Antibody variants against the Campylobacter RepL domain-containing protein

The starting design is an antibody Fv that sits with all three heavy chain (HC) CDR loops and the third light chain (LC) CDR loop against its target, a plasmid replication protein RepL domain-containing protein from Campylobacter. Every structure and binding effect described here is computed rather than measured.

Target sequence: MSNINSLEIYKKILGDKKVSVIEFLAKNHDKNGFITLSVNEICTLTNTSKPTVIQTLKLLDEKFVLKKIKNGVYKLNL

Starting design: VH: QVQLVQSGAEVKKPGASVKVSCKAFGYNVTNYFMHWVRQAPGQGLEWVGWIYFDMGTTNYAQKFQGRVTMTRDTSISTAYMELSRLRSDDTAVYYCARADVNKKYFDIWGQGTMVTVSS VL: DIQMTQSPSSVSASVGDRVTIACRASESTDAPPNWYQQRPGKAPQLLIYANDKLHSGVPSRFSGSGSGTDFTLTINSLQPEDFATYYCQQLYLFIGTFGGGTKLEIK

Folding the sequences together gives this model.
Amino acid sequence: MSNINSLEIYKKILGDKKVSVIEFLAKNHDKNGFITLSVNEICTLTNTSKPTVIQTLKLLDEKFVLKKIKNGVYKLNL
Amino acid sequence: QVQLVQSGAEVKKPGASVKVSCKAFGYNVTNYFMHWVRQAPGQGLEWVGWIYFDMGTTNYAQKFQGRVTMTRDTSISTAYMELSRLRSDDTAVYYCARADVNKKYFDIWGQGTMVTVSS
Amino acid sequence: DIQMTQSPSSVSASVGDRVTIACRASESTDAPPNWYQQRPGKAPQLLIYANDKLHSGVPSRFSGSGSGTDFTLTINSLQPEDFATYYCQQLYLFIGTFGGGTKLEIK
């Protein structure tokens, strides 16, 4: 029928929108791992609500996937 | 040689539609917007909208909402802008311009496509 | 919507002159403006980004400045190739709002 898709598992755990935000952030950084985008800009690009984007950024910071440097500036720890 | 090459000039009648293409060379399009900007003869630059290559999401200026459709085909690095229900005041040069999603400026522009709408 | 108002709409100047072009945003945002040069019959080209940073290959006689809602482009020691129309632009939430343009004519 189908291969197990880890992305589908993550979507069921986190919801489609949070996964979309995570994928966006993983693709959209400079060569040094910096993401220079405000919360409102991330909302616009991912078509995702502000609370969901904020929750996603907080989760990634808490799990040490990225670090908030200041408003609108994040650094990936990967 | 990063460049954007647009389709050729079009002459259309009122009520018709036009679809302009913009093919990208020399870079990976997935991390970029393609913006569209038009310029009526003797007039200034007017922003039409953008498409984000990776996700295919779009955003249009209010005055074009409902008449413009932007699409892309990432496999051939090409963006499209279609404008329907054309009017004589849609006569303009239509430019595509890229912007890196992390940068807030248009560093490379296409050569422009003249669209003439006349009866 | 943010509006960008440029002044003057046109200016005549001589080679060697200093020219200043003003751009005003209708409200303050944290989005610094960009400036584009458009020569007759050509596509616009990026001149200055992030308010005051010169794009690669742009001569140092060009500079940008300003803050809040009021921004300027300055051309020191005007050259014949600077005959063009100049546009300011803001990309707030990726909406590309342009000023009305300033046509620079060389006497």

Numbering is sequential along each chain, with no antibody scheme applied. Target L45, on a helix, is met by HC F33, HC W50, HC V101 and LC F94. HC Y52 lies against target F24 and hydrogen bonds to target N28, while HC D54 forms a salt bridge with target K27. In CDR-H3, HC N102 and HC K104 reach the target's backbone, and LC L93 rests on target N40. Each candidate is made from, and compared with, the best design so far, called the incumbent.

What does HC K104H do in CDR-H3? Predicted binding is weaker. The lysine hydrogen bonds to the backbone of target T36 and forms a salt bridge with target E41, whereas the histidine candidate cannot be placed reliably. A shorter, mostly uncharged side chain is probably a poor partner for that glutamate.

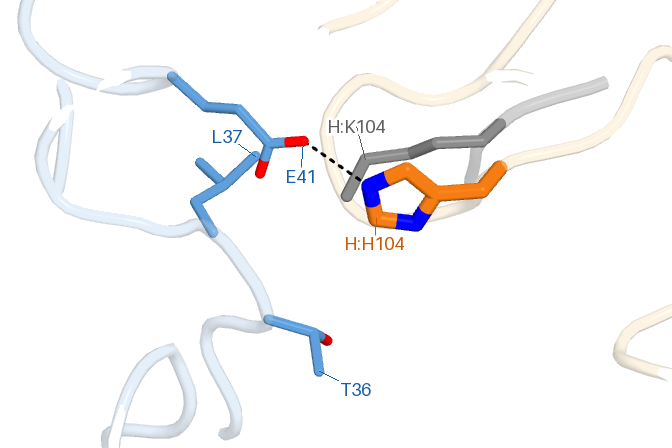
HC K104H beside target T36, L37 and E41, with the old side chain gray, the new one orange and target residues blue. These views use one predicted model apiece and draw its polar contacts as dashes; the text counts only contacts that most of the models share.

How does the nearby mutation HC N102I fare? Predicted binding is essentially unchanged, and the incumbent stays. Asparagine's hydrogen bonds to the backbone of target N28 and T36 give way to a nonpolar contact with target L37. Elsewhere, HC M55 now meets target S20 and F24 and HC T57 meets target L45, but HC K104 loses its bond to target T36. The gains and losses appear to cancel.

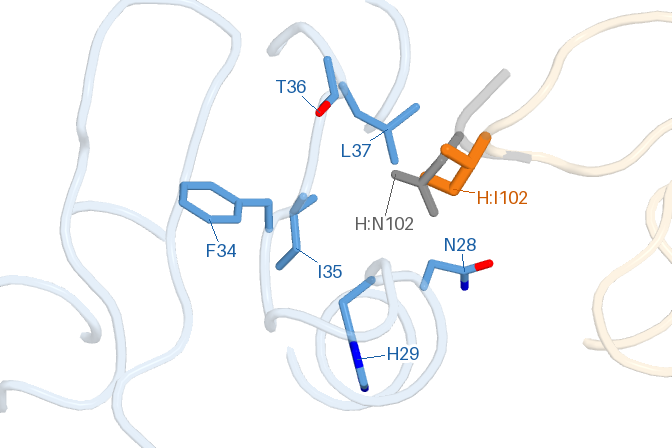
HC N102I with target N28, H29, T36 and L37.

What about proline, with HC K104P? This candidate comes out behind in the prediction. Where lysine engages target T36 and E41, proline yields no dependable arrangement. It offers neither a charge nor a hydrogen bond donor, and its ring may also distort the loop.

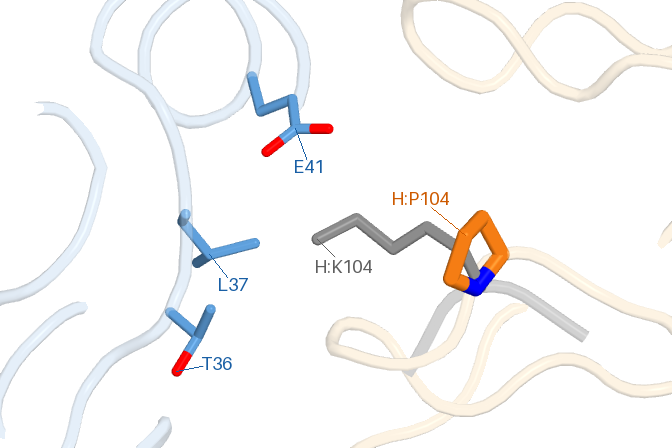
HC K104P near target T36, L37 and E41.

What happens when two arginines arrive together, as HC N31R/K104R? Predicted binding is far stronger, and this candidate becomes the incumbent. In CDR-H1, HC N31 only grazes target K27 and N28, while the longer arginine lies along target N28 and hydrogen bonds to the backbone of target H29. HC R104 keeps the lysine's links to target T36 and E41.

The surroundings shift too. HC Y52 settles against target N28, HC D54 hydrogen bonds to that same residue and HC M55 meets target F24, while HC V101 parts from target N28 and L45. The added reach at HC 31 is a plausible explanation, but neither mutation is tested alone, so the credit belongs to the pair.

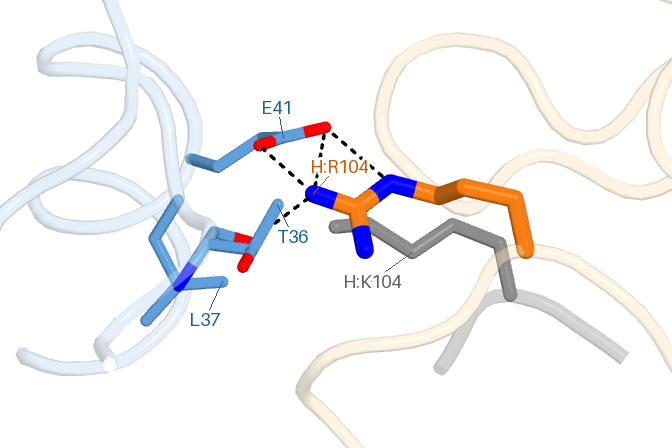
HC K104R with target T36, L37 and E41.

How does a change of charge, HC R104E, play out? Predicted binding is greatly reduced. The arginine holds target T36 and E41, but with glutamate the model finds no convincing fit. Putting a negative charge beside target E41 probably turns attraction into repulsion.

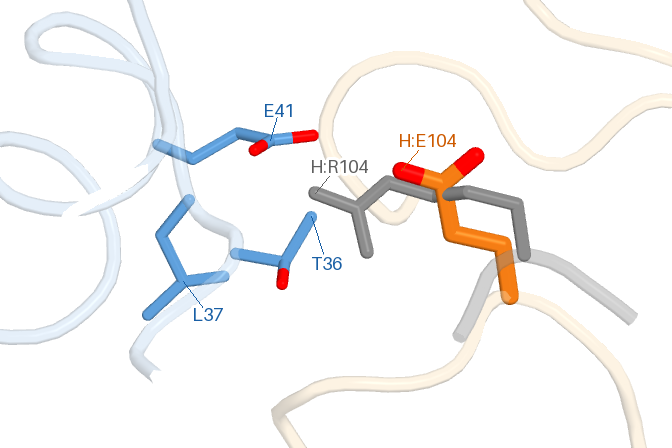
HC R104E beside target T36, L37 and E41.

What does glutamate do in CDR-L3, as LC L93E? It is predicted to be advantageous and is carried forward. In the incumbent, leucine only brushes target S38, N40 and E41. Glutamate rests against target N40 and E41 and hydrogen bonds to the former. This polar patch seems to suit a polar side chain, despite the like charge nearby.

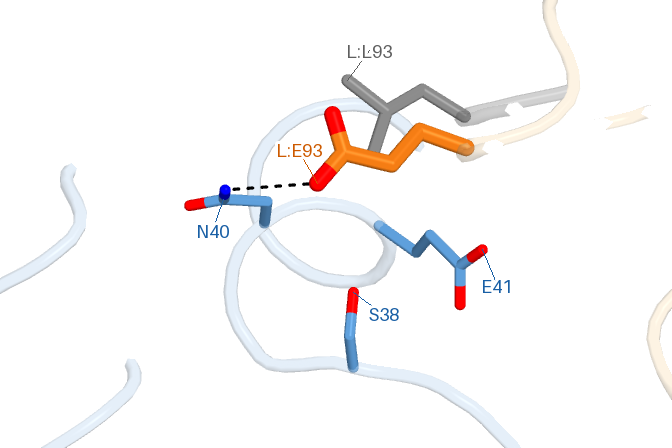
LC L93E with target S38, N40 and E41.

What follows from HC T57W in CDR-H2? The candidate is much less likely to bind, by the model. Threonine sits against target L45 and hydrogen bonds to its backbone, while the tryptophan candidate has no trustworthy placement. The large ring probably lacks room there, and the hydroxyl is gone as well.

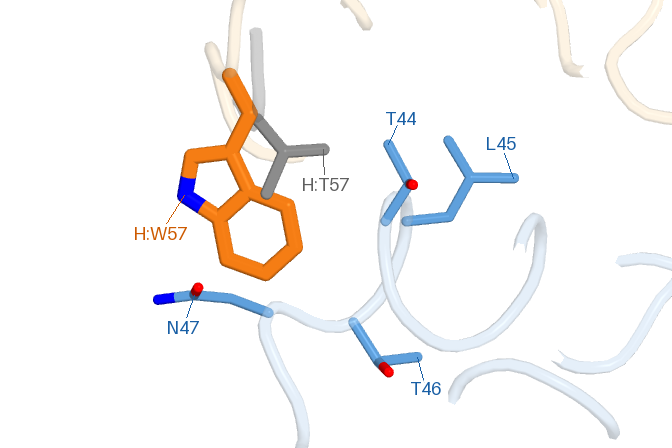
HC T57W near target T44, L45, T46 and N47.

Where does glutamine stand, in HC R104Q? It falls far behind in the prediction. Arginine's bonds to target T36 and E41 are replaced by an arrangement too uncertain to read. Glutamine can donate a hydrogen bond but cannot form a salt bridge, which suggests that this position needs a positive charge on a long side chain.

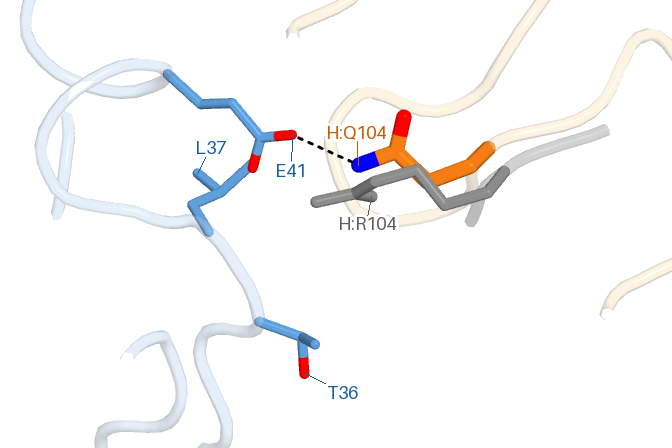
HC R104Q with target T36, L37 and E41.

What is the effect of HC D54G in CDR-H2? It is predicted to be tolerated, ranking about level with the incumbent, which stays. Aspartate's salt bridge with target K27 disappears, and glycine makes no lasting contact. That bridge apparently contributes little overall, as often happens when charged groups are equally well served by water.

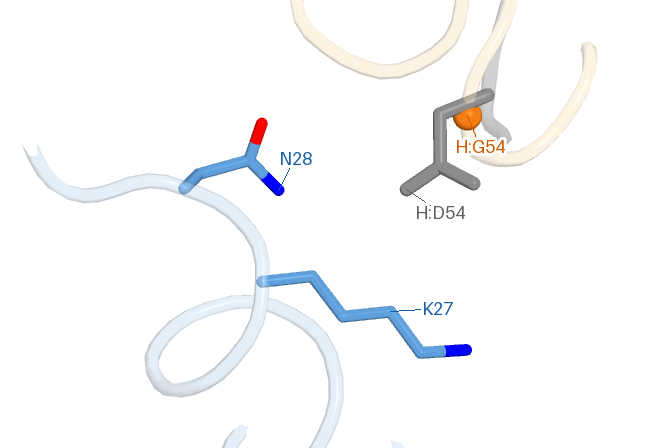
HC D54G beside target K27 and N28.

How does HC R104E behave with LC E93 now in place? Predicted binding is again far weaker. Arginine's hold on target T36 and E41 is given up, and no reliable complex emerges. The light chain mutation evidently does not offset a reversed charge here.

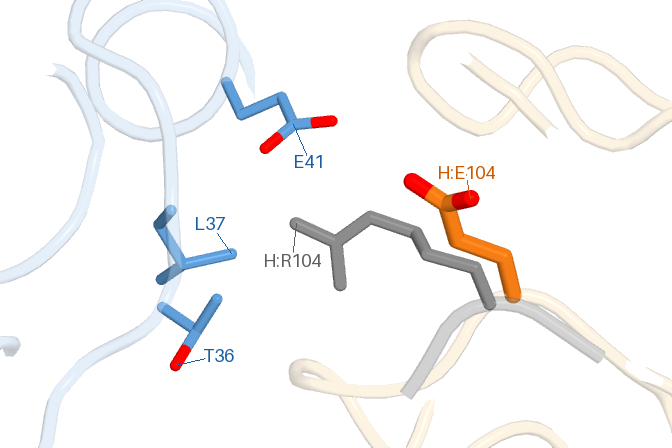
HC R104E near target T36, L37 and E41.

What does leucine bring to CDR-H3, in HC N102L? Predicted binding is improved, and the mutation joins the incumbent. Asparagine's hydrogen bond to the backbone of target T36 is exchanged for contact with target N28, H29, D30 and L37. Isoleucine at this position reaches only target L37, so shape seems to matter beyond hydrophobicity. Leucine branches farther from the backbone and may fill the space better, although the two are tested in different backgrounds.

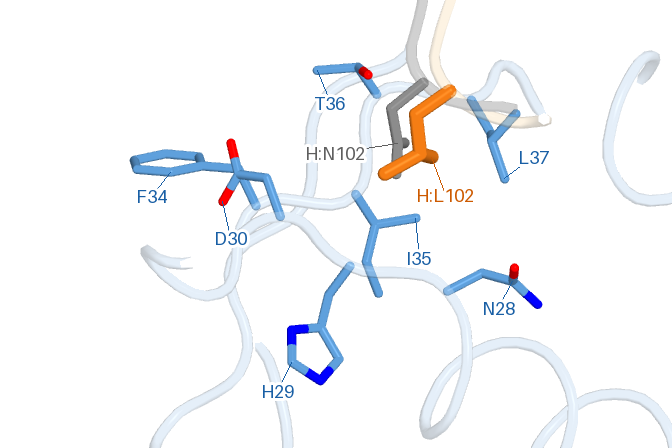
HC N102L with target N28, H29, D30, T36 and L37.

And if CDR-H2 takes HC D54P? The mutation is predicted to be severely damaging. The salt bridge with target K27 goes, proline finds no stable partner, and HC V101 loses touch with target L45. Since glycine gives up the same bridge at no evident cost, the likelier cause is the constraint proline places on the loop backbone.

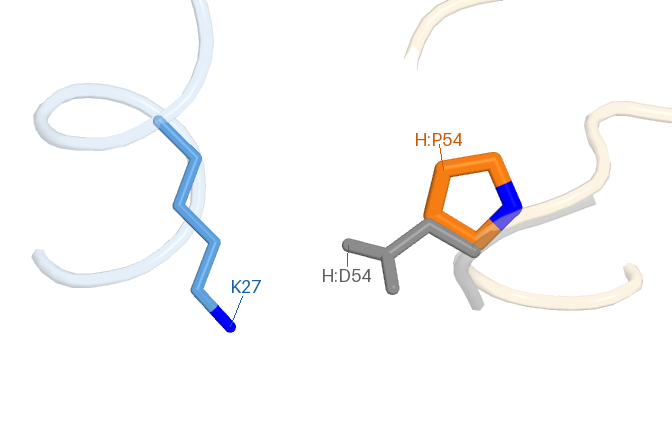
HC D54P beside target K27.

How does HC F33L compare, in CDR-H1? It comes out ahead in the prediction and becomes the incumbent. Phenylalanine and leucine both lie against target L45, so the contacts do not explain the gain. The smaller, more flexible side chain may simply fit more comfortably.

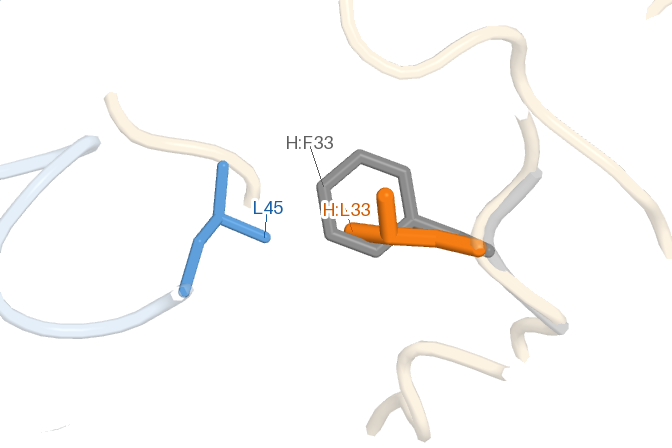
HC F33L with target L45.

What happens when an acid becomes an amide, in LC E93Q? Predicted binding is about the same, and the incumbent keeps its glutamate. Glutamine still rests against target N40 and E41, though without the hydrogen bond to the former. Neither that bond nor the negative charge seems essential, so the advantage over leucine may come from a longer, polar side chain.

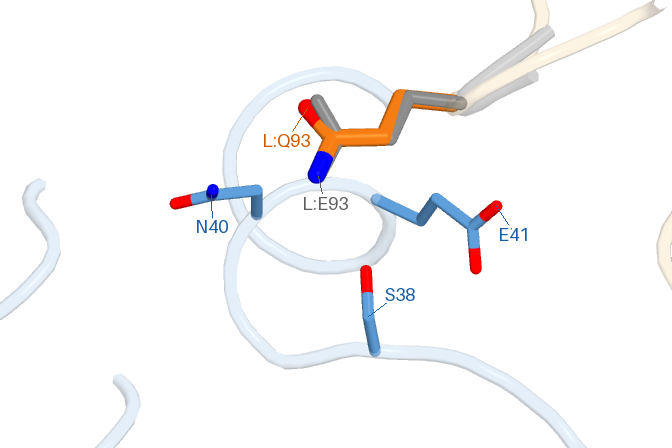
LC E93Q near target S38, N40 and E41.

What about a mutation in each chain, HC Y52F/LC F94P? Predicted binding is reduced, and neither is kept. HC F52 retains tyrosine's contacts with target F24 and L45 but, lacking the hydroxyl, loses the hydrogen bond to target N28. LC F94 covers target L37, E41 and L45, whereas proline only skims target E41. Either loss could matter, and this candidate cannot separate them.

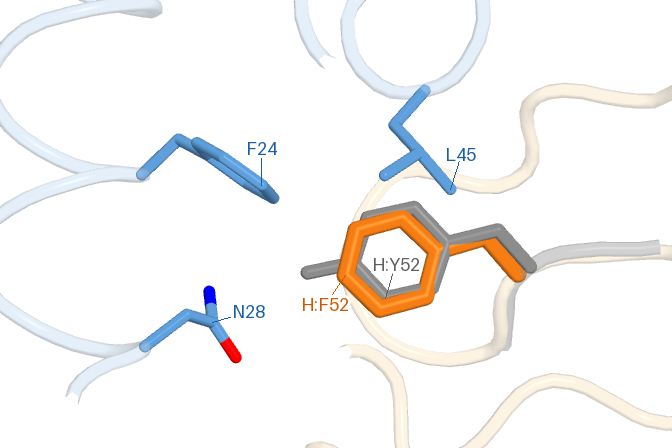
HC Y52F with target F24, N28 and L45.

The best design overall carries HC N31R/F33L/N102L/K104R and LC L93E. Its predicted binding is far stronger than that of the start, and its interface is modelled with confidence.

Final design: VH: QVQLVQSGAEVKKPGASVKVSCKAFGYNVTRYLMHWVRQAPGQGLEWVGWIYFDMGTTNYAQKFQGRVTMTRDTSISTAYMELSRLRSDDTAVYYCARADVLKRYFDIWGQGTMVTVSS VL: DIQMTQSPSSVSASVGDRVTIACRASESTDAPPNWYQQRPGKAPQLLIYANDKLHSGVPSRFSGSGSGTDFTLTINSLQPEDFATYYCQQLYEFIGTFGGGTKLEIK

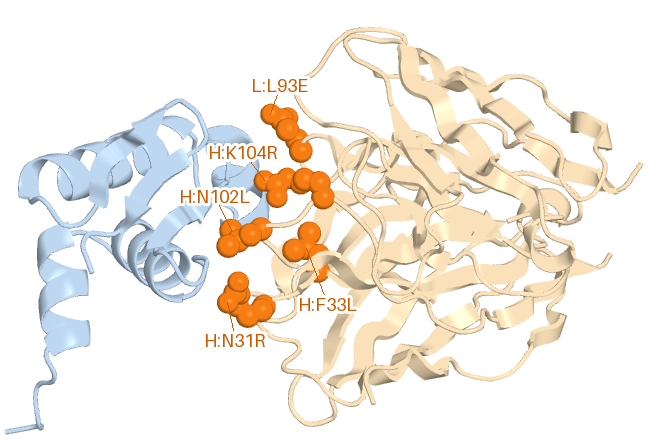
The whole final complex, with the target pale blue, the binder pale orange and side chains that differ from the start as orange spheres.

What, then, does this target want from a binder? The predictions most consistently favor a long, positively charged side chain at HC 104, reaching target E41 and the backbone of target T36. Arginine there is favored together with arginine at HC 31. They also favor leucine at HC 102, between target L37 and the loop from N28 to D30, and glutamate or glutamine at LC 93 beside target N40.

Around target L45 and F24, the favored surface is largely nonpolar: leucine at HC 33, alongside the retained HC W50, HC Y52, HC V101 and LC F94, with the small HC T57 bonding to the target's backbone. At HC 54, aspartate and glycine serve about equally. The predictions argue against histidine, proline, glutamine or glutamate at HC 104, tryptophan at HC 57, proline at HC 54, and giving up the HC Y52 hydroxyl and the LC F94 ring together.